Side-chain changes in a nanobody against ribosomal protein bL17

The binder covers a surface of large ribosomal subunit protein bL17 made of several strands, their neighboring loops and one side of a helix. Exposed hydrophobic side chains lie there among basic residues and an accessible stretch of strand backbone. All structures and outcomes here come from computation, and none from an assay.

Target sequence: MRHLVDHRKLGRTTPQRQALLKGLAVSLIRHGRIQTTLPKAKELKRLADKLVTWGKAGTLSARRAARRFINDRDVLTKLFKELAPRFASRNGGYTRLLKLNFRYGDQAPLAFVEYLDNPVVPIKKKTPKKSK

Starting nanobody sequence: QVQLQESGGGLVQAGGSLRLSCAASGRLSDNIRVGWFRQAPGKEREFVAAISWSDGSTNYADSVKGRFTISRDNAKNTVYLQMNSLKPEDTAVYYCAAWDQDRIVLDDDYWGQGTQVTVSS

Folding the sequences together gives this model.
């Protein structure tokens, strides 16, 4: 018994889950790669692919749709002006999920989510959130 | 501030062994995990193996368990990947990476340039 209802349960059930997903999406666009648990990585991959699709469309309606998830102007600009154009010749599947088979205690296993063309060159590297 | 340099790649026959090294310049903190990813032409990049810099705990992709062993030498600031029972499917560019295992945002992740491993039949 396979149907689309399962995808809706993971992506839309609470405001807390939506806020987390938005933050992960912003981080992914800024840095090109993030680490999170496998269930969150799967949700993020779906959203990230959709954001690139909107970025490629480039219409006012697409920008408004993306803004529901990306409210940081610099990140939204990066999505539309830099990231989405890099995928102009590809139709769908803009991100990769890498299972690490590593978990903290009882948590779900970790995974990376990254863009397929992810260069290792940092984009605005100076965001030192963790002091030693 | 950390730079990673891979070495040890090359051509090897199926069934053979090869040892990759990843030397880090600069200090690695306790939260760092160092590991290997690989990408063959026309295929997706995939995780291979990683080791915690502080406690030495390891994790492996299912495809390499029992054949590959990751280890570290903290005095030399180096991580090794011993690859045994190599198969043509192991042919890829192997990348060393270092990242903070506790962070969602990987601001300080580091990647090497990659080393080619080719396994002939």
């Amino acid at each position: 018994m396979r149907h689309l209802v399962d995808h809706r349960k993971l992506g839309r059930t609470t405001p807390q889950r939506q806020a987390l997903l938005k933050g992960l999406a912003v981080s992914l666009i800024r840095h090109g790669r993030i680490q999170t648990t496998l269930p969150k990585a799967k949700e993020l991959k779906r959203l990230a692919d959709k954001l690139v699709t909107w970025g490629k469309a480039g219409t006012l309606s697409a920008r408004r749709a993306a803004r529901r998830f990306i409210n940081d102007r610099d990140v939204l600009t990066k999505l539309f002006k830099e990231l989405a154009p890099r995928f102009a010749s590809r139709n769908g599947g803009y991100t990769r999920l890498l299972k690490l088979n590593f978990r903290y205690g009882d948590q779900a296993p970790l995974a990376f989510v990254e863009y397929l063309d992810n260069p290792v060159v940092p984009i605005k590297k100076k965001t030192p959130k963790k002091s030693k | 501030q950390v730079q990673l340099q891979e070495s040890g790649g090359g051509l090897v026959q199926a069934g053979g062994s090869l040892r990759l090294s990843c030397a880090a310049s600069g200090r690695l903190s306790d939260n760092i995990r160092v590991g290997w990813f690989r990408q063959a032409p026309g295929k997706e990049r995939e995780f291979v193996a990683a080791i915690s810099w502080s406690d030495g705990s390891t994790n492996y992709a299912d495809s390499v368990k029992g054949r590959f062993t990751i280890s570290r030498d903290n005095a030399k600031n180096t991580v090794y990947l011993q690859m045994n029972s190599l198969k043509p499917e192991d042919t890829a560019v192997y990348y060393c990476a270092a990242w903070d295992q506790d962070r969602i945002v990987l601001d300080d992740d580091y990647w090497g340039q990659g080393t080619q491993v080719t396994v002939s039949s």

Residues are numbered sequentially along each chain, without an antibody numbering scheme. At the start, the binder's CDR3 loop runs along target residues Arg33 to Gln35, while its framework residues Phe37 and Phe47 meet the hydrophobic patch around target Leu100. Each variant is compared with the working design, the best one so far, which is initially the starting nanobody.

D100R, in CDR3, is predicted to be helpful. The old aspartate and the new arginine both hydrogen-bond to target Gln35 through their backbone, so the contacts do not explain the gain from reversing the charge. This variant becomes the working design.

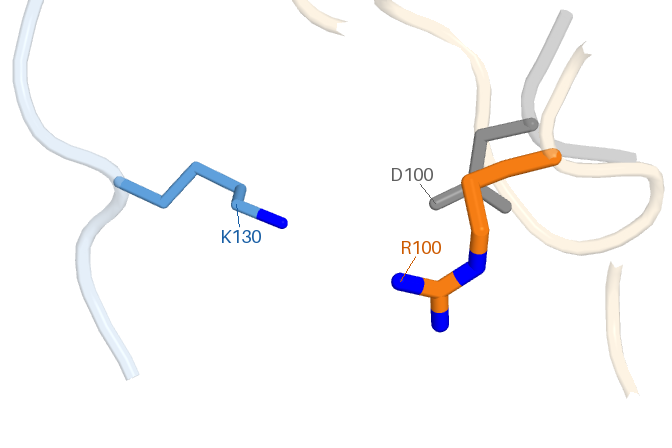
D100R near target Lys130, with the old side chain in gray, the new one in orange and target residues in blue. Each close-up shows one of several predicted models, with close polar atoms joined by dashes; some don't hold up in repeat predictions, and the text doesn't count them.

N59Q, in CDR2, is predicted to be very harmful. Asparagine hydrogen-bonds to the backbone of target Leu100 and rests against target Phe102. Glutamine touches target Asn101 and Phe102 but loses the hydrogen bond, probably because its extra methylene carries the amide out of position. Asn59 stays.

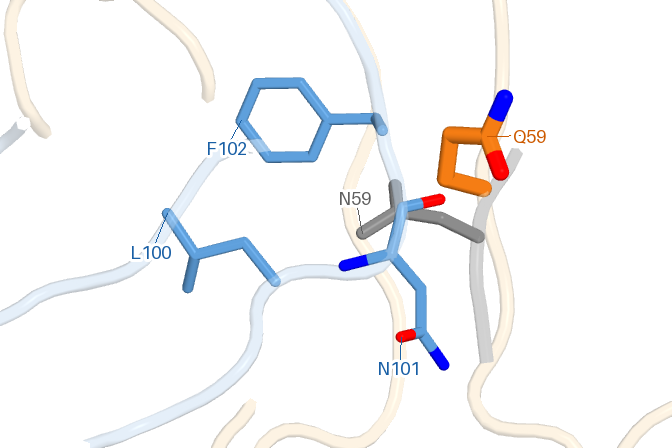
N59Q with target Leu100, Asn101 and Phe102.

With R100K, R103K and D107T, all in CDR3, predicted affinity is lower. Both lysines keep the backbone hydrogen bonds to target Gln35. Threonine sits closer against target His31 than aspartate does and adds a backbone hydrogen bond to target Lys124. Elsewhere, binder Arg45 loses a hydrogen bond to the backbone of target Asn118, and binder Trp111 leaves target Val120. No single change can be blamed, and none is kept.

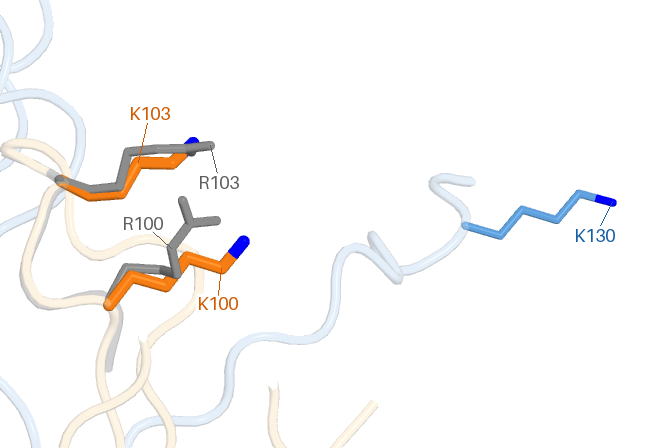
R100K and R103K, shown with target Lys130.

The CDR3 variant with R100N, L106P and D108N is predicted to bind much worse. Asn100 only grazes target Gln35, and position 108 has no stable partner before or after. Leu106 lies against target Arg33, Gln35 and Phe112, whereas proline touches Arg33 and Ile34. Proline's short ring and constrained backbone may unsettle the loop, although its effect is not isolated. The set is dropped.

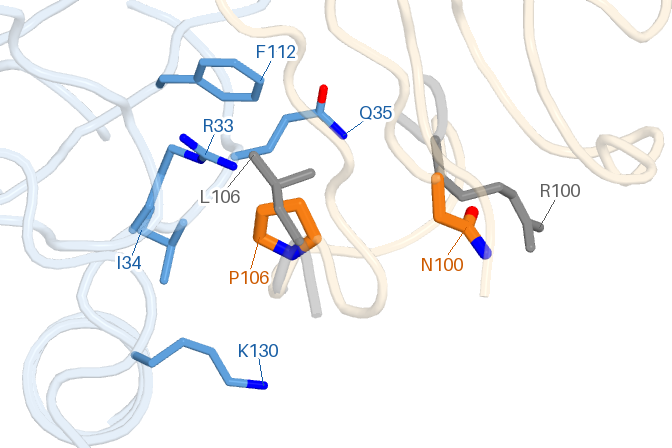
L106P and R100N with target Arg33, Ile34, Gln35, Phe112 and Lys130.

L106Y, in CDR3, is predicted to be harmful. Tyrosine gives up leucine's contacts with target Gln35 and Phe112 and only brushes target His31 and Arg33. The large, flat ring apparently fits poorly where the branched aliphatic chain sits, so Leu106 remains.

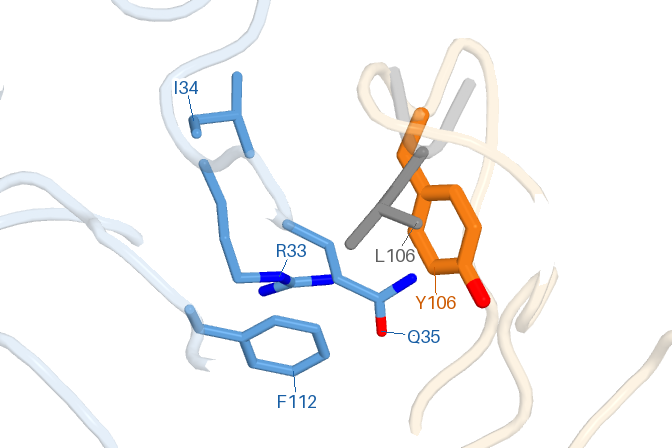
L106Y with target Arg33, Ile34, Gln35 and Phe112.

Predicted affinity is lower with R33F, in the binder's CDR1. Phenylalanine keeps arginine's contact with target Phe102 and also reaches target Leu110. However, binder Asn59 loses its hydrogen bond to target Leu100, and binder Gln101 pulls away from target Phe102 and Tyr104. The ring seems to gain hydrophobic contact at its neighbors' expense, and it is not adopted.

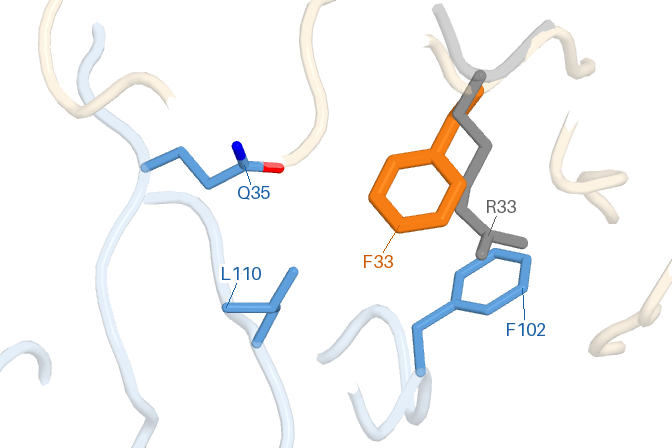
R33F with target Gln35, Phe102 and Leu110.

Together, Q101S, I104F and V105Q in CDR3 are predicted to be very harmful. Serine loses glutamine's backbone hydrogen bond to target Gln35 and its close contact with target Phe102 and Tyr104. Ile104 nestles against target Leu24 and Ile34 and pairs backbone to backbone with Gln35, whereas phenylalanine touches target Leu20 instead. Gln105 trades valine's contact with target His31 for a hydrogen bond to target Ser27. Losing the backbone attachments plausibly outweighs that new bond, and the working design stands.

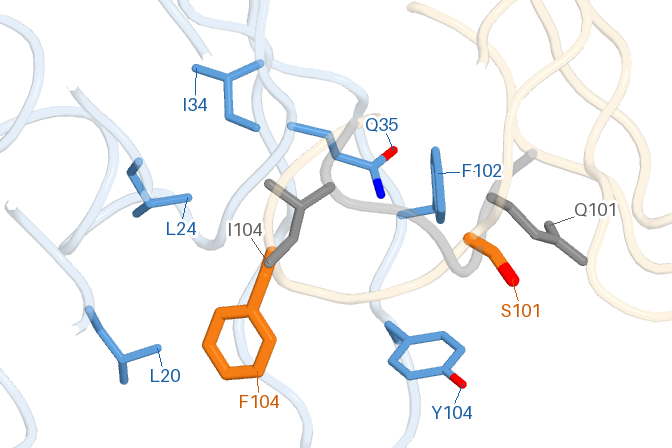
I104F and Q101S with target Leu20, Leu24, Ile34, Gln35, Phe102 and Tyr104.

Combining R103H, L106Q and D109Q in CDR3 gives a variant predicted to bind far worse. Its position on the target is too uncertain for new contacts to be described. In the working design, binder Arg103 makes a backbone hydrogen bond to target Gln35, Leu106 supplies hydrophobic contact, and Asp109 forms a salt bridge with target Arg33. Glutamine offers neither leucine's nonpolar surface nor aspartate's charge, which may account for the loss. All three changes are discarded.

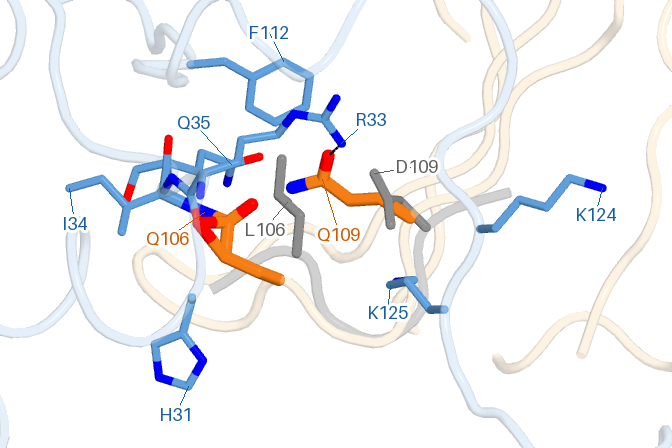
L106Q and D109Q with target His31, Arg33, Ile34, Gln35, Phe112, Lys124 and Lys125.

For W99R, in CDR3, predicted affinity is much lower. Tryptophan hydrogen-bonds to target Gln35 and lies against target Phe112, while the arginine variant cannot be placed reliably. Arginine can also donate hydrogen bonds, but it lacks the broad aromatic surface and brings positive charge to a hydrophobic site, a likely reason for the drop. Trp99 is retained.

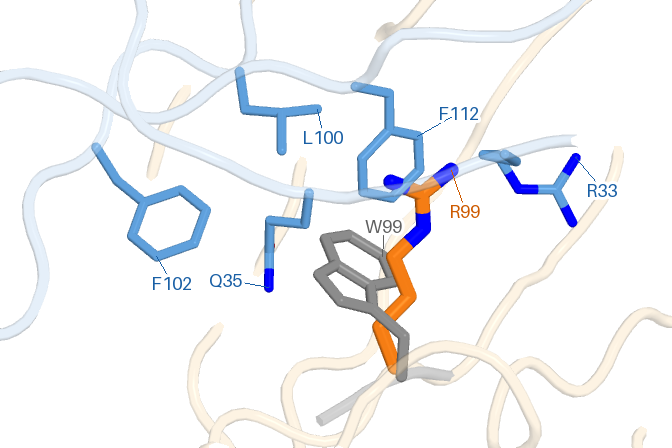
W99R overlaid on the working design's pose, with target Arg33, Gln35, Leu100, Phe102 and Phe112.

D108G, in CDR3, is predicted to be harmless, leaving binding about the same. Neither residue makes a lasting contact with the target, which suggests that this side chain contributes little. With no gain, the change is not carried forward.

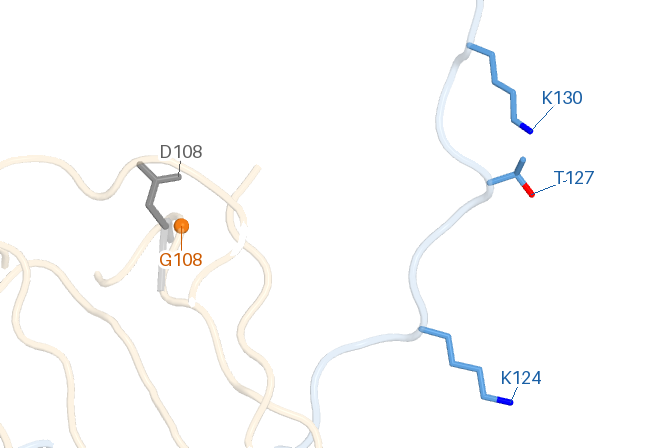
D108G with target Lys124, Thr127 and Lys130.

The CDR3 variant D102K is predicted to bind worse. Lysine touches target Tyr104 as aspartate does, but binder Gln101 loses contact with target Phe102, and the bond from binder Arg45 to target Asn118 disappears. A positive charge may be unwelcome near target Arg103, though the contacts do not establish this. The change is dropped.

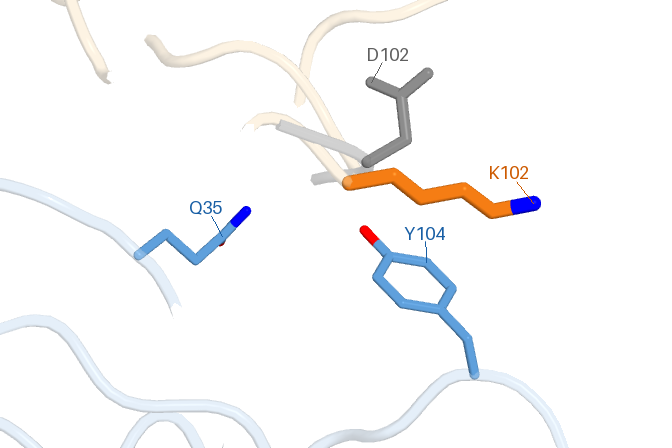
D102K with target Gln35 and Tyr104.

R33K in CDR1, joined by I104K and D109L in CDR3, is predicted to be very harmful. Lys33 still touches target Phe102. Lys104 keeps target Leu24 and the backbone pairing with target Gln35 but loses target Ile34. Leu109 replaces the salt bridge to target Arg33 with nonpolar contact on that residue and target Phe112. The binder also shifts, breaking the salt bridge between its Arg45 and target Glu114. The lost charge pairs may explain the decline, but the changes cannot be separated, and none is kept.

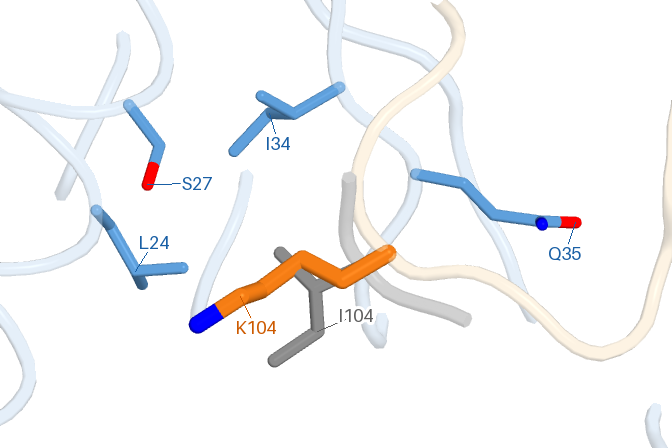
I104K with target Leu24, Ser27, Ile34 and Gln35.

Predicted affinity is essentially unchanged with I104R, in CDR3. Arginine loses isoleucine's contact with target Ile34 but preserves the contact with target Leu24 and the backbone pairing with target Gln35. Its long aliphatic stem probably stands in for isoleucine. This tolerance hints that the similar I104K is not the main problem in the preceding variant. The working design keeps Ile104.

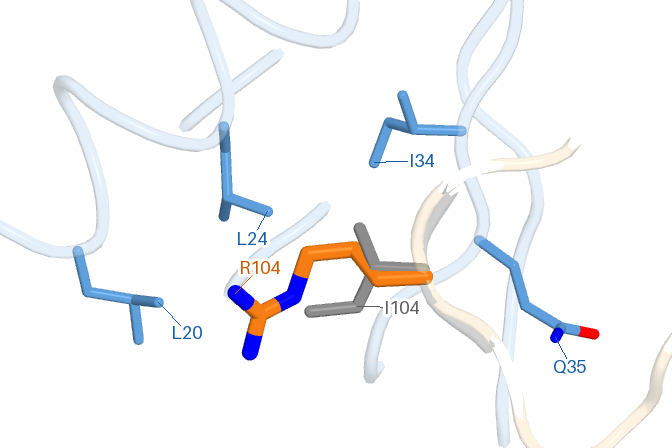
I104R with target Leu20, Leu24, Ile34 and Gln35.

With R33Y in CDR1 and R100D and Q101R in CDR3, the variant is predicted to bind much worse. Tyr33 keeps contact with target Phe102, and positions 100 and 101 keep their backbone hydrogen bonds to target Gln35. Arg101 touches target Tyr104 but no longer Phe102, and binder Asn59 loses its bond to target Leu100. R100D also reverses an earlier predicted gain, so several causes are possible. The set is rejected.

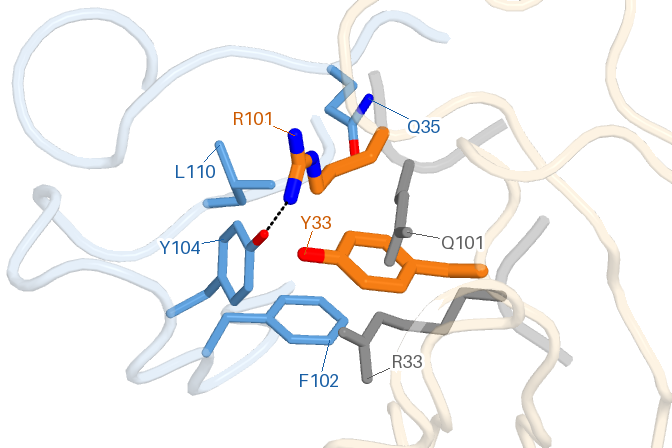
Q101R and R33Y with target Gln35, Phe102, Tyr104 and Leu110.

R33Y alone, in CDR1, is predicted to be very harmful, so it could account for much of the preceding loss. Like phenylalanine, tyrosine keeps target Phe102 and adds target Leu110, while binder Asn59 loses its hydrogen bond and binder Gln101 leaves Phe102. Both rings thus appear to disturb the same neighbors, although the contacts do not show why tyrosine costs more. Binder Arg33 stays.

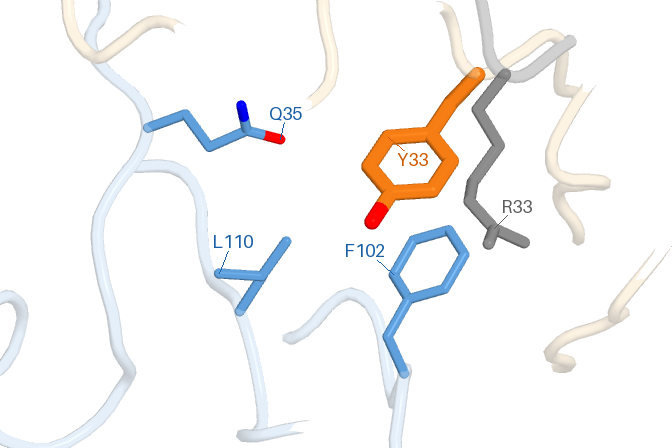
R33Y with target Gln35, Phe102 and Leu110.

With D102Y, D108R and D109E, all in CDR3, predicted affinity is higher. Tyr102 touches both target Phe102 and Tyr104, where aspartate reaches only Tyr104. The longer Glu109 preserves the salt bridge to target Arg33 and also lies against that residue. Position 108 still has no stable partner. Added aromatic contact and a closer charge pair are plausible causes, but neither is isolated. The bond from binder Arg45 to target Asn118 is lost here too, so its loss is a weak explanation for earlier declines. All three changes enter the working design.

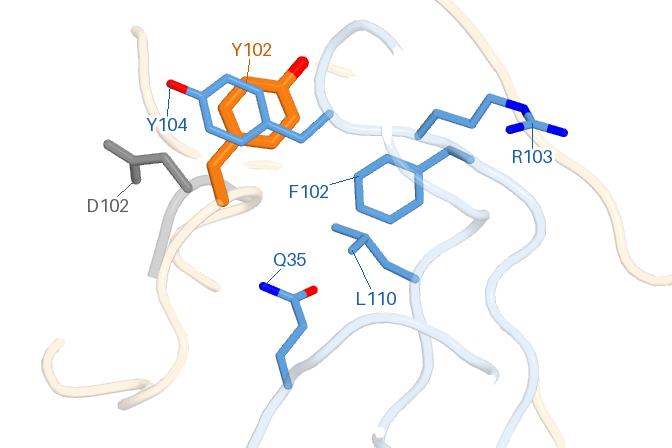
D102Y with target Gln35, Phe102, Arg103, Tyr104 and Leu110.

The variant with R33K in CDR1 and I104V and L106F in CDR3 is predicted to bind far worse. Lys33 still meets target Phe102, but the shorter Val104 only grazes target Leu24 and Gln35 and loses the backbone pairing. Phe106 touches target Ile34 and Gln35 while giving up target Arg33 and Phe112. Binder Asn59 and Gln101 also lose their hydrogen bonds. The changes together seem to loosen CDR3 from the strand, and they are not kept.

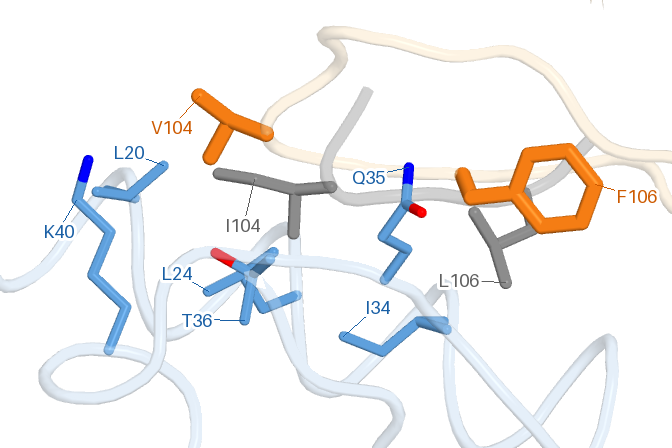
L106F and I104V, with the old binder overlaid on the new pose, beside target Leu20, Leu24, Ile34, Gln35, Thr36 and Lys40.

The best design overall carries D100R, D102Y, D108R and D109E. It is predicted to bind far better than the starting nanobody, and its interface is modeled with confidence.

Final nanobody sequence: QVQLQESGGGLVQAGGSLRLSCAASGRLSDNIRVGWFRQAPGKEREFVAAISWSDGSTNYADSVKGRFTISRDNAKNTVYLQMNSLKPEDTAVYYCAAWRQYRIVLDREYWGQGTQVTVSS

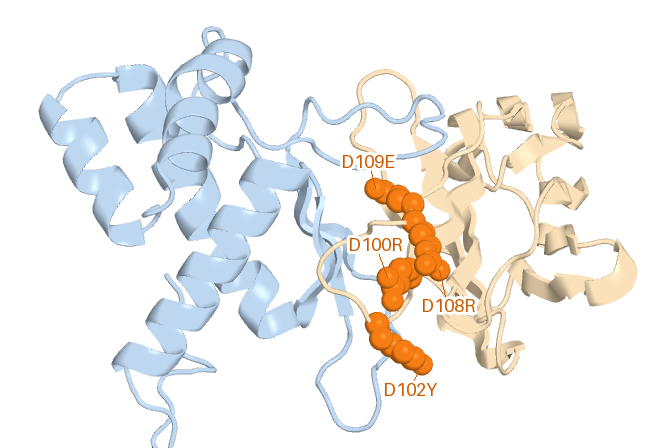
The final complex, with the target in pale blue, the binder in pale orange and side chains that differ from the start as orange spheres.

On this target, the predictions favor a CDR3 held along target Gln35 by the backbone of binder residues 100, 101, 103 and 104. Around that anchor they favor tryptophan at binder position 99 and leucine at 106, both against target Phe112. Position 104 suits isoleucine and tolerates arginine, each reaching target Leu24. Binder Asn59 appears to need its short amide to bond with the backbone of target Leu100, while binder Arg33 and Gln101 rest on target Phe102. Framework Phe37 and Phe47 cover the hydrophobic patch and Arg45 pairs with target Glu114, though these positions are untested.

The predictions also favor arginine over aspartate at binder position 100, for reasons the contacts leave open. As part of one combined change, they favor tyrosine at 102 beside the target's aromatic loop residues and glutamate at 109 facing target Arg33, while position 108 appears permissive. They disfavor aromatic rings at binder positions 33 and 106, glutamine at 59, arginine at 99 and lysine at 102, along with combinations that break the backbone bonds to target Gln35 or remove the acidic partner of target Arg33.